Designing a minibinder for a Dipteronia repeat protein

A phenylalanine juts from a helix near the start of our target, a pentatricopeptide repeat-containing protein from Dipteronia, and several side chains of an 81-residue minibinder gather around its ring. All structures and binding changes here are computed by a predictive model, and none is measured.

Target sequence: MHLFTVIQSTEIFRRHYQMVEQGIHPDKMTYNSLILGHLREGKLSKVEDLVSDMKINGLNPKADTYNILVKGFCELNNFGEAYIWYREMFENGFLPSHSICNELATGLKREGRLKEAQIISSEMSIKGMDVM

Starting binder: MSEEDRYEELYVRVLQDPEAGRAVEEFFRETGSSEDELAHMFVMYFAKGVKPDPRTKRNRYFRKVLKLAKEVERRARAAAQ

Structure prediction before any mutation:
Amino acid sequence: MHLFTVIQSTEIFRRHYQMVEQGIHPDKMTYNSLILGHLREGKLSKVEDLVSDMKINGLNPKADTYNILVKGFCELNNFGEAYIWYREMFENGFLPSHSICNELATGLKREGRLKEAQIISSEMSIKGMDVM
Amino acid sequence: MSEEDRYEELYVRVLQDPEAGRAVEEFFRETGSSEDELAHMFVMYFAKGVKPDPRTKRNRYFRKVLKLAKEVERRARAAAQ
């Protein structure tokens, strides 16, 4: 259900117009909180929408946002989706914590996705000598 | 008339238009989006030219709203002449 009073709709529109004109938009902490909340509620399409909104508003996801995504999908046992976000994270020059990478690799192995698990292990080794 | 006033007027006309208004209701229903999301996406498109990527479900429904909003805009311009 949506709200249609001319006064309310006008106020909402003007607020967003002024925000956009001034270059003001939700900060990264706000997006991270929303993403985490929707993950916990299992609203995965809303998570995709929020990441899209971040990028459209010029807030490129960084390590903190990607860690929320990768860890969150691992906690849901959705290792395929977690791997998709891991790939984006790596392509943008970030790597999750050791424990998150190990959790993802272990989950992928349990699902028989051995090549993807090996890619993670290899990429952890390339990034440094601090692999487990 | 300022650009803000023109886009505000169009936004209200879209919400009140029988066909465009139904597309807006469908957008809310099918995507779970709020009017804040609709207004923000509307401003980004009309004021800043940011085109929504159709790869998400939300953006596909919003693009249907945009098609009809452009028709509403055309009708409003023609009537003003």
């Amino acid at each position: 259900m949506h709200l249609f009073t001319v006064i309310q709709s006008t106020e909402i529109f003007r607020r967003h117009y002024q925000m956009v004109e001034q270059g003001i938009h939700p900060d990264k902490m706000t997006y991270n909180s929303l993403i985490l909340g929707h993950l916990r509620e299992g609203k995965l399409s809303k998570v995709e929408d929020l990441v899209s909104d971040m990028k459209i508003n010029g807030l490129n996801p960084k390590a903190d946002t990607y860690n929320i995504l990768v860890k969150g999908f691992c906690e849901l046992n959705n290792f395929g989706e977690a791997y998709i976000w891991y790939r984006e994270m790596f392509e943008n020059g970030f790597l999750p914590s050791h424990s998150i990478c190990n959790e993802l690799a272990t989950g992928l192995k349990r699902e028989g996705r051995l090549k993807e698990a090996q890619i993670i292990s290899s990429e952890m080794s390339i990034k440094g000598m601090d692999v487990m | 008339m300022s650009e803000e006033d023109r886009y505000e007027e169009l936004y209200v006309r879209v919400l009140q238009d029988p066909e465009a208004g139904r597309a807006v209701e469908e957008f809310f229903r099918e995507t779970g989006s709020s009017e804040d999301e609709l207004a923000h996406m509307f401003v980004m498109y009309f004021a800043k030219g940011v085109k929504p990527d159709p790869r998400t479900k939300r953006n596909r429904y919003f693009r249907k709203v945009l098609k009809l909003a452009k028709e509403v805009e055309r009708r409003a311009r023609a009537a003003a002449q």

That phenylalanine is target F13. The binder's first and third helices cover it and its neighbors, while the fourth reaches toward target D49 and D53. Each mutant is made from the baseline, the best design so far, and compared with it.

Mutant 1. The first mutations are E3→I/D36→S. Binder E3, on helix 1, only grazes target Y17, while D36, on helix 3, forms a salt bridge with target R15 and hydrogen bonds with target H16. Predicted binding suffers, and the model cannot place the mutant reliably. Serine is too short and lacks the charge to copy aspartate's salt bridge, a plausible cause, though either mutation could contribute.

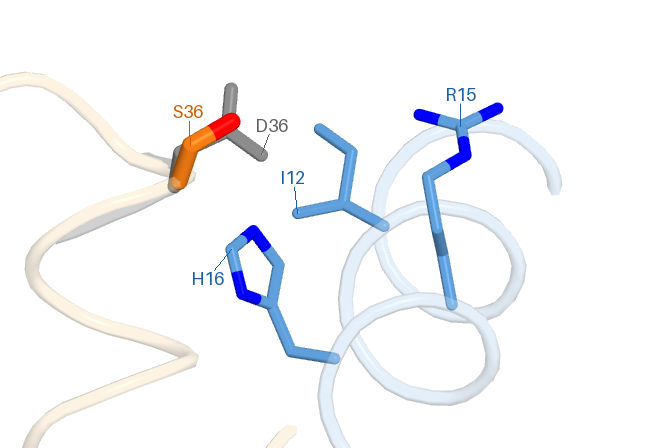
D36→S beside target I12, R15 and H16, with the old side chain in gray, the new one in orange and target residues in blue. In every panel, a dashed line is a polar contact in that particular model; the text goes by what most predictions agree on, which may be fewer bonds.

Mutant 2. D36→N changes the partner of target R15 and H16 on its own. Against the baseline, it likely loses on binding, and no dependable pose emerges. Asparagine has nearly the same shape as aspartate and can still form hydrogen bonds, so the missing negative charge is the natural suspect.

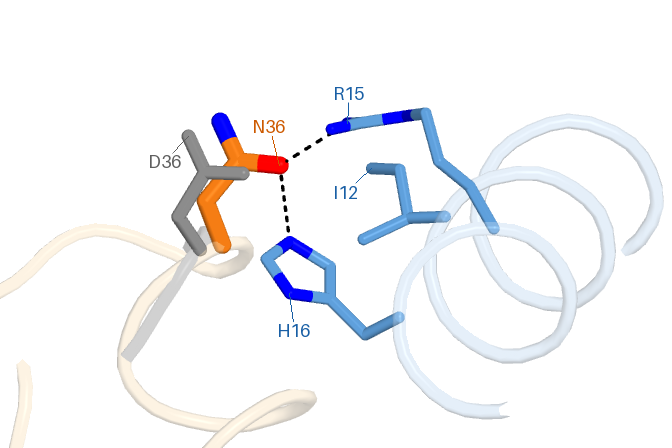
D36→N with target I12, R15 and H16.

Mutant 3. V24→A shortens a helix 2 residue that just brushes target F4. With this mutation, binding is expected to go down. The model finds no convincing placement, which so faint a contact does not explain. The valine may help hold the binder's own helices together.

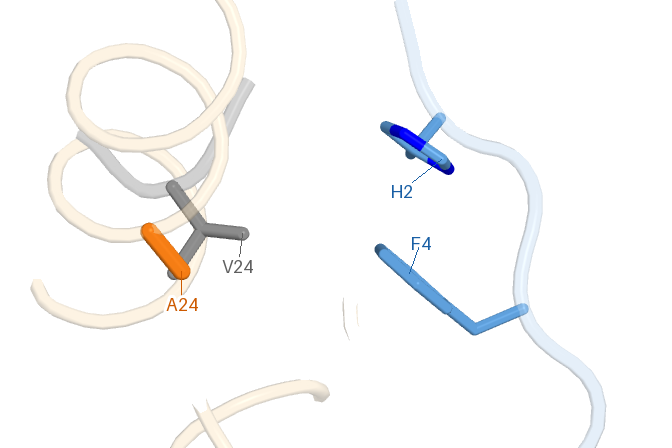
V24→A near target H2 and F4.

Mutant 4. E3→K reverses the charge of the helix 1 residue that grazes target Y17. Modeling suggests that the binder gains a great deal of affinity, and this becomes the baseline. The lysine still only skims Y17, so its own contacts do not account for the gain. Farther away, binder loop residues V50 and P52 now rest on target I56, although binder E37 ends up near the like-charged target D49. One possibility is that easing the acidic run at the start of helix 1 lets the whole binder sit better.

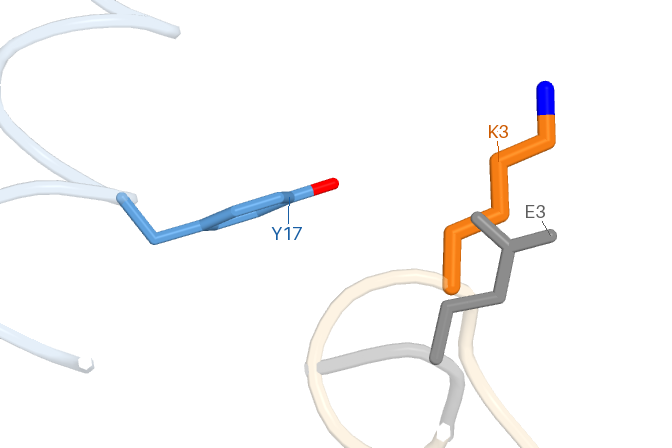
E3→K beside target Y17.

Mutant 5. In F42→V/N59→Y, binder F42 on helix 3 starts out against target F13, and N59 on helix 4 hydrogen bonds to target S52. Affinity is estimated to be far lower than the baseline's, with no trustworthy pose. Valine offers the target's ring much less surface, and tyrosine is a bulky substitute for a short polar contact. Either could be responsible.

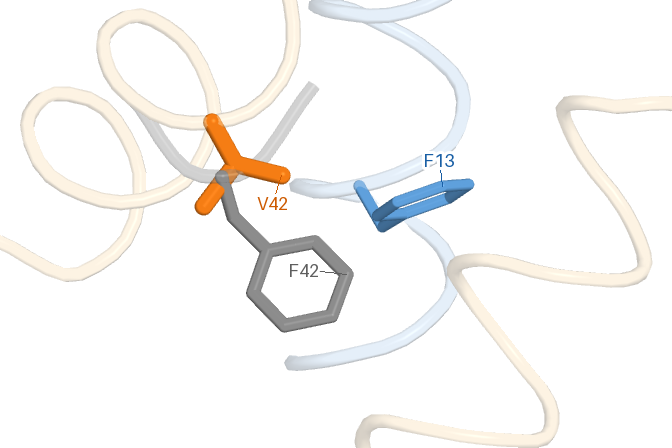
F42→V with target F13, the mutant laid onto the earlier design's pose.

Mutant 6. Next comes Y11→N/E35→L. Binder Y11 lies against target S9 and F13, while E35 hydrogen bonds to S9 and touches target I12. Predicted binding suffers badly, and the binder's position becomes uncertain. The pair removes an aromatic surface from helix 1 and a hydrogen-bonding side chain from helix 3, probably loosening the hold on S9 from both sides.

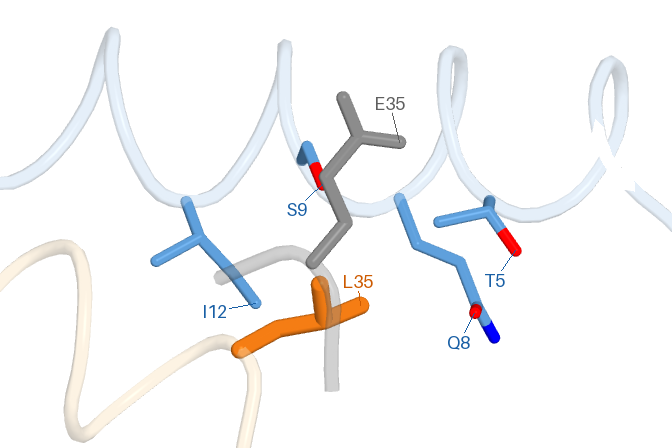
E35→L among target T5, Q8, S9 and I12.

Mutant 7. E4→D/E8→P/Q16→Y/D36→T alters several contacts. On helix 1, E4 touches target Y17 and hydrogen bonds to target Q18, E8 lies across target T10, F13 and R14 with a salt bridge to the arginine, and Q16 meets target M1. Binder D36 holds target R15 and H16. This mutant likely loses to the baseline by a wide margin, and it has no reliable pose. Proline tends to break helices and position 36 again loses its charge, but the mutations cannot be judged separately.

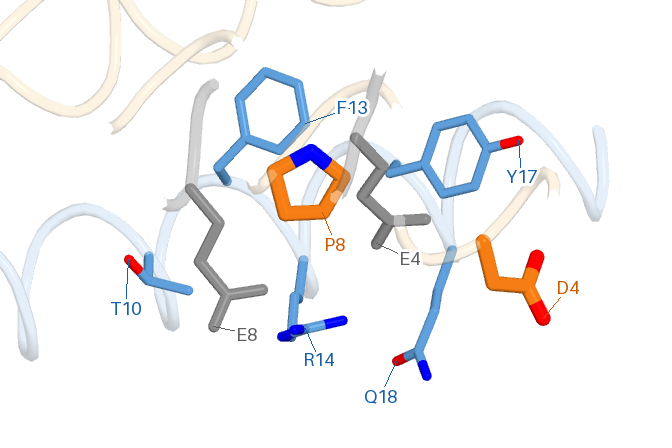
E8→P and E4→D with target T10, F13, R14, Y17 and Q18.

Mutant 8. Y7→L/D53→E pairs a helix 1 residue that leans on target F13 with a loop residue that has no lasting target contact. With both applied, binding is predicted to go up, and both join the baseline. Binder L7 keeps the contact with F13, and E53 still has no regular partner. An aromatic ring thus seems unnecessary at position 7, though the contacts do not reveal which mutation helps.

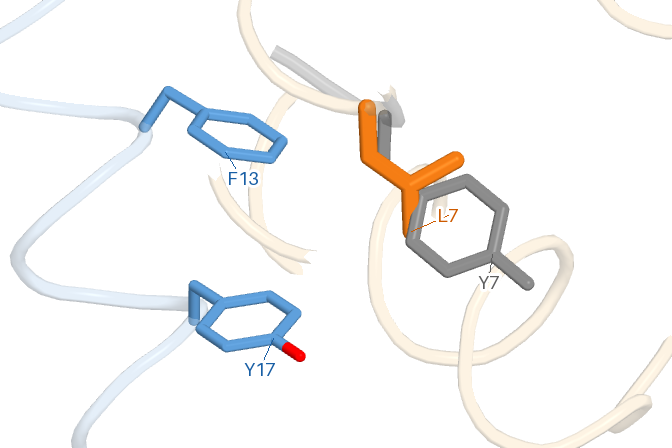
Y7→L beside target F13 and Y17.

Mutant 9. In K3→R/H40→A/T56→S/K57→R, the most connected residue is binder H40, which stacks against target H16 and hydrogen bonds to both it and target N57. Binder K3 grazes target Y17, T56 touches target E48, and K57 makes no sustained contact. Modeling suggests a large loss of affinity and gives no credible pose. The other swaps are conservative, so suspicion falls on alanine, which cannot link the two target helices as histidine does.

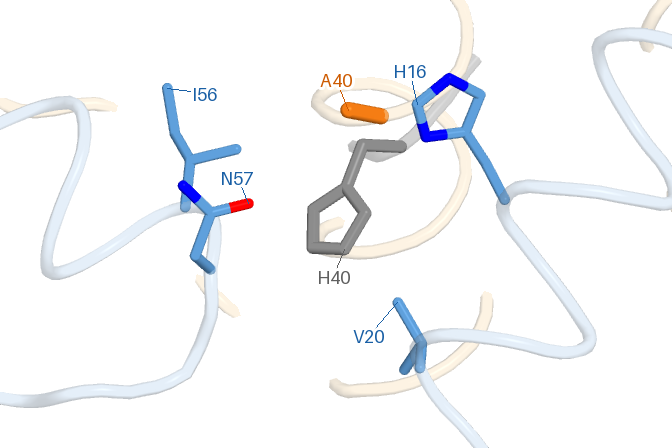
H40→A with target H16, V20, I56 and N57.

Mutant 10. E8→Y/H40→L replaces the binder glutamate lying across target T10, F13 and R14, along with the histidine linking target H16 and N57. Affinity is estimated to fall far below the baseline's, and the model cannot settle on a placement. Like alanine, leucine cannot make histidine's side-chain hydrogen bonds, which may be the common thread. Tyrosine could also crowd position 8.

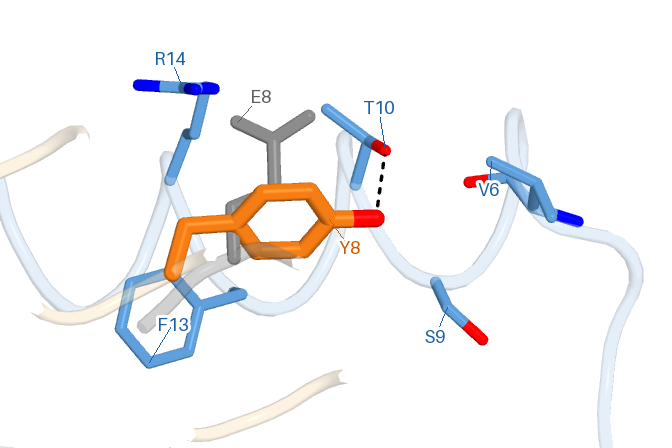
E8→Y among target V6, S9, T10, F13 and R14.

Mutant 11. K70→R changes a helix 4 residue with no regular target contact. Predicted binding is essentially unaffected, so the baseline stays. The arginine also keeps clear of the target, although binder M41 picks up a contact with target I56. Trading one positive side chain for another away from the interface seems to matter little.

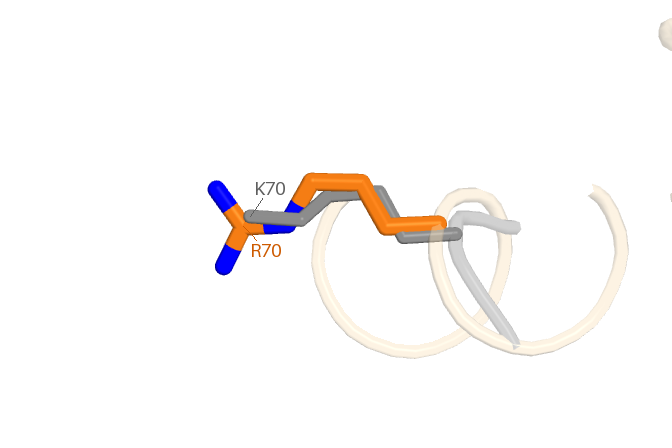
K70→R, with no target residue near enough to draw.

Mutant 12. K48→R/R58→N changes two basic residues. Binder K48 rests on target V20 and pairs with target E21, while R58 forms salt bridges with target D49 and D53. Against the baseline, the mutant likely loses heavily. The binder shifts: R48 stays on V20 and hydrogen bonds to its backbone, and N58 bonds to target K46, but those salt bridges are gone. Binder H40 also lets go of target N57, and M44 of target I56. The new hydrogen bonds, and a new contact between binder A47 and target Y17, appear to be poor compensation.

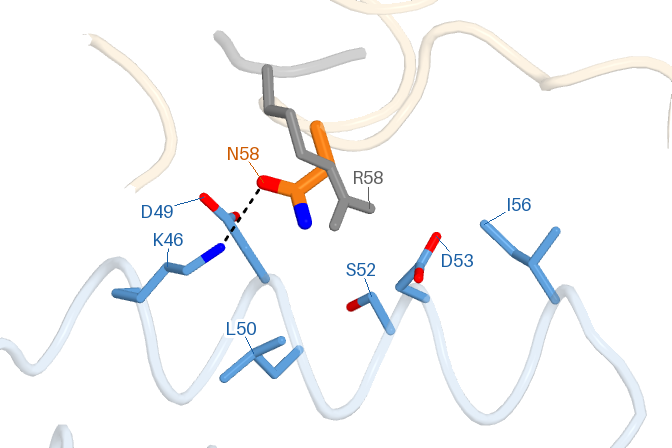
R58→N with target K46, D49, L50, S52, D53 and I56.

Mutant 13. In E8→A/G21→A/T56→N/K70→R, binder E8 starts on target T10, F13 and R14, and loop residue T56 on target E48. Binder G21 and K70 have no persistent target contacts. Binding is expected to go up, and all four mutations enter the baseline. Binder A8 touches only F13, giving up the R14 salt bridge, while N56 hydrogen bonds to target D49 and the backbone of E48. Binder E53 now pairs with target K55, and binder R55 no longer sits close to that like charge. Better polar pairing along the loop may help, as may alanine's preference for helices. Only K70→R has been tested alone, with no clear effect.

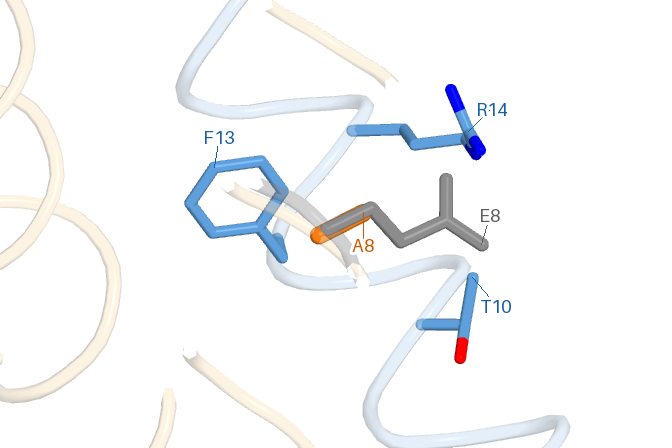
E8→A beside target T10, F13 and R14.

Mutant 14. K3→I/L15→K changes both ends of helix 1, where K3 skims target Y17 and L15 rests on target M1. Modeling suggests that the binder loses much of its affinity. Neither new residue keeps a target contact, and the pose moves, separating binder E4 from target R14, A8 from target F13, and Y11 from target S9. Helix 1 seems to slip, perhaps from losing the hydrophobic leucine, the helpful lysine, or both.

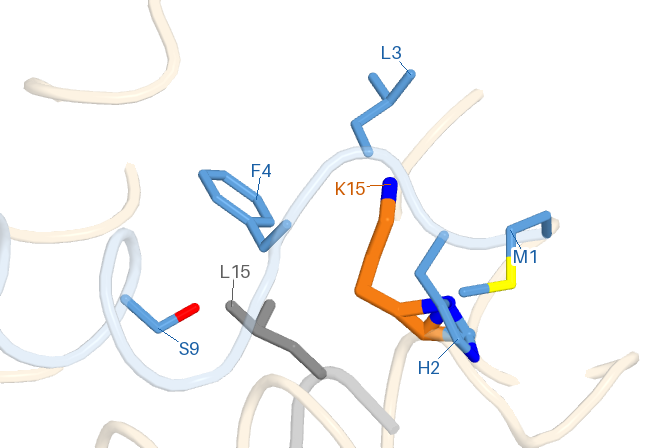
L15→K near target M1, H2, L3, F4 and S9.

Mutant 15. K3→I/A39→S/V43→L/R55→W reaches into the center of the interface. Binder A39 nestles against target I12 and H16, and V43 is surrounded by target F13, H16, Y17 and V20. Farther out, binder K3 grazes Y17 and R55 pairs with target E88. Estimated affinity is far lower than the baseline's, with no secure pose. Serine adds polarity and leucine adds bulk where the fit looks snug, but the two lost positive charges could matter as well.

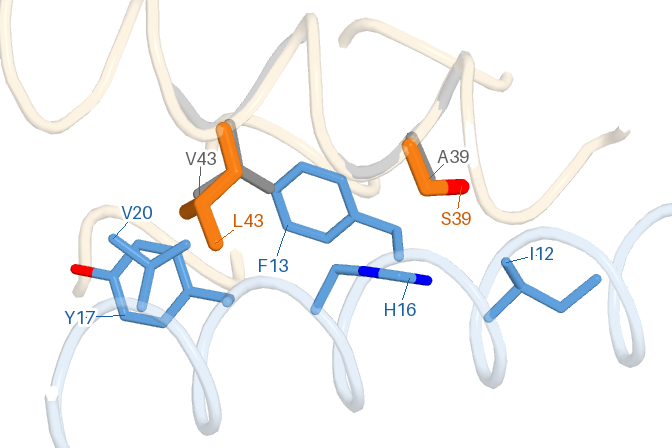
V43→L and A39→S with target I12, F13, H16, Y17 and V20, the mutant laid onto the earlier design's pose.

Mutant 16. In V12→D/G32→K/F42→M/V43→P, binder V12 touches target V6, loop residue G32 brushes target K46, and F42 and V43 both meet target F13. Predicted binding suffers severely, and no placement is convincing. Proline probably distorts helix 3 at its central contact, while aspartate puts a charge into a hydrophobic contact and lysine could repel K46. The blame cannot be divided.

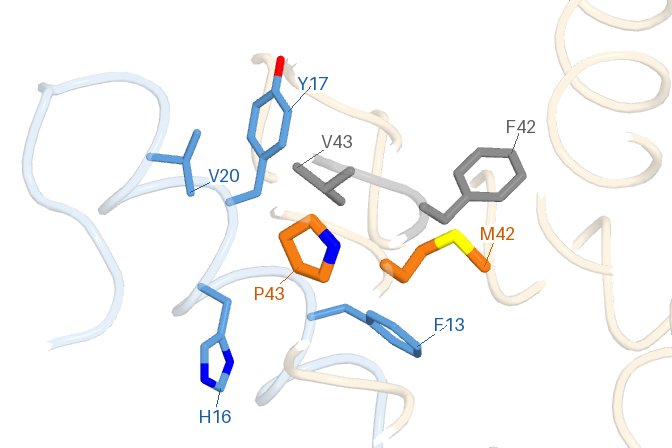
V43→P and F42→M with target F13, H16, Y17 and V20.

Mutant 17. A39→M/R58→K changes the binder alanine against target I12 and H16 and the arginine paired with target D49 and D53. It likely loses to the baseline by a long way, leaving the pose unresolved. Methionine may be too large for alanine's space. Lysine keeps the charge but may span two aspartates less well than arginine's broad tip.

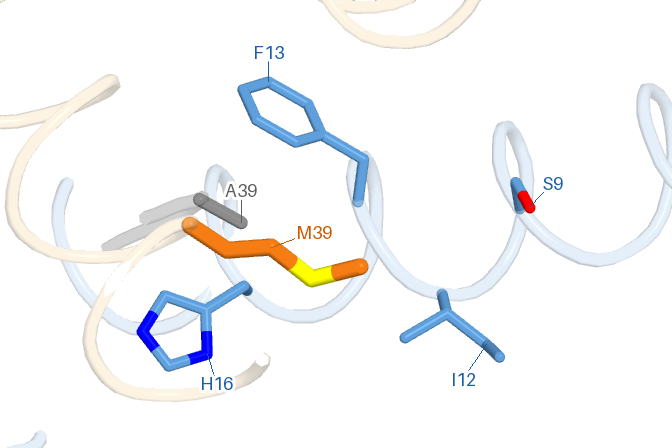
A39→M among target S9, I12, F13 and H16.

The best design overall is mutant 13, which carries E3→K/Y7→L/E8→A/G21→A/D53→E/T56→N/K70→R relative to the start. Its interface is modeled with confidence, and it is predicted to bind far better than the starting binder.

Final binder: MSKEDRLAELYVRVLQDPEAARAVEEFFRETGSSEDELAHMFVMYFAKGVKPEPRNKRNRYFRKVLKLAREVERRARAAAQ

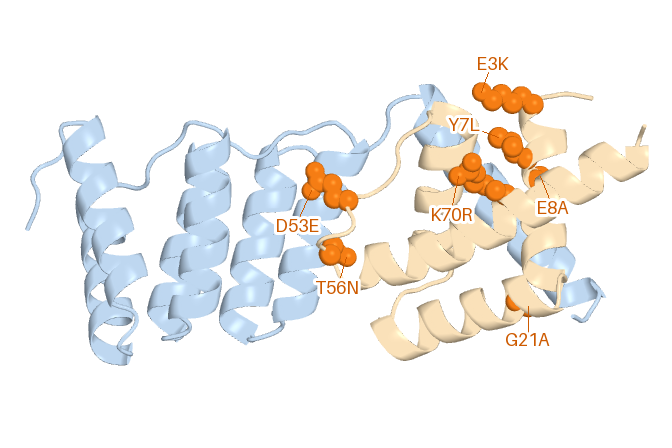
The final complex, with the target in pale blue, the binder in pale orange and side chains that differ from the start as orange spheres.

So what does this target want? The predictions favor a hydrophobic cradle for target F13, built from binder L7, A8, Y11, F42 and V43, with a small A39 against target I12 and H16. Binder V12 and L15 extend that surface toward the target's N-terminus, while M41, M44, V50 and P52 cover target I56.

Around these patches, they favor matched polar partners: a negative charge at binder position 36 for target R15, histidine at 40 for target H16 and N57, and arginine at 58 for target D49 and D53. Binder E35, K48 and N56 add links to target S9, E21 and D49, respectively. Lysine at position 3 is strongly preferred to glutamate despite scarcely touching the target, whereas the salt bridge from position 8 appears dispensable.

The changes to avoid are neutralizing binder D36, trimming V24, putting proline in the contact helices, crowding positions 39 and 43, and charging the hydrophobic contacts. The first two rest on single mutations, while the rest are inferred from mutants that change several things at once.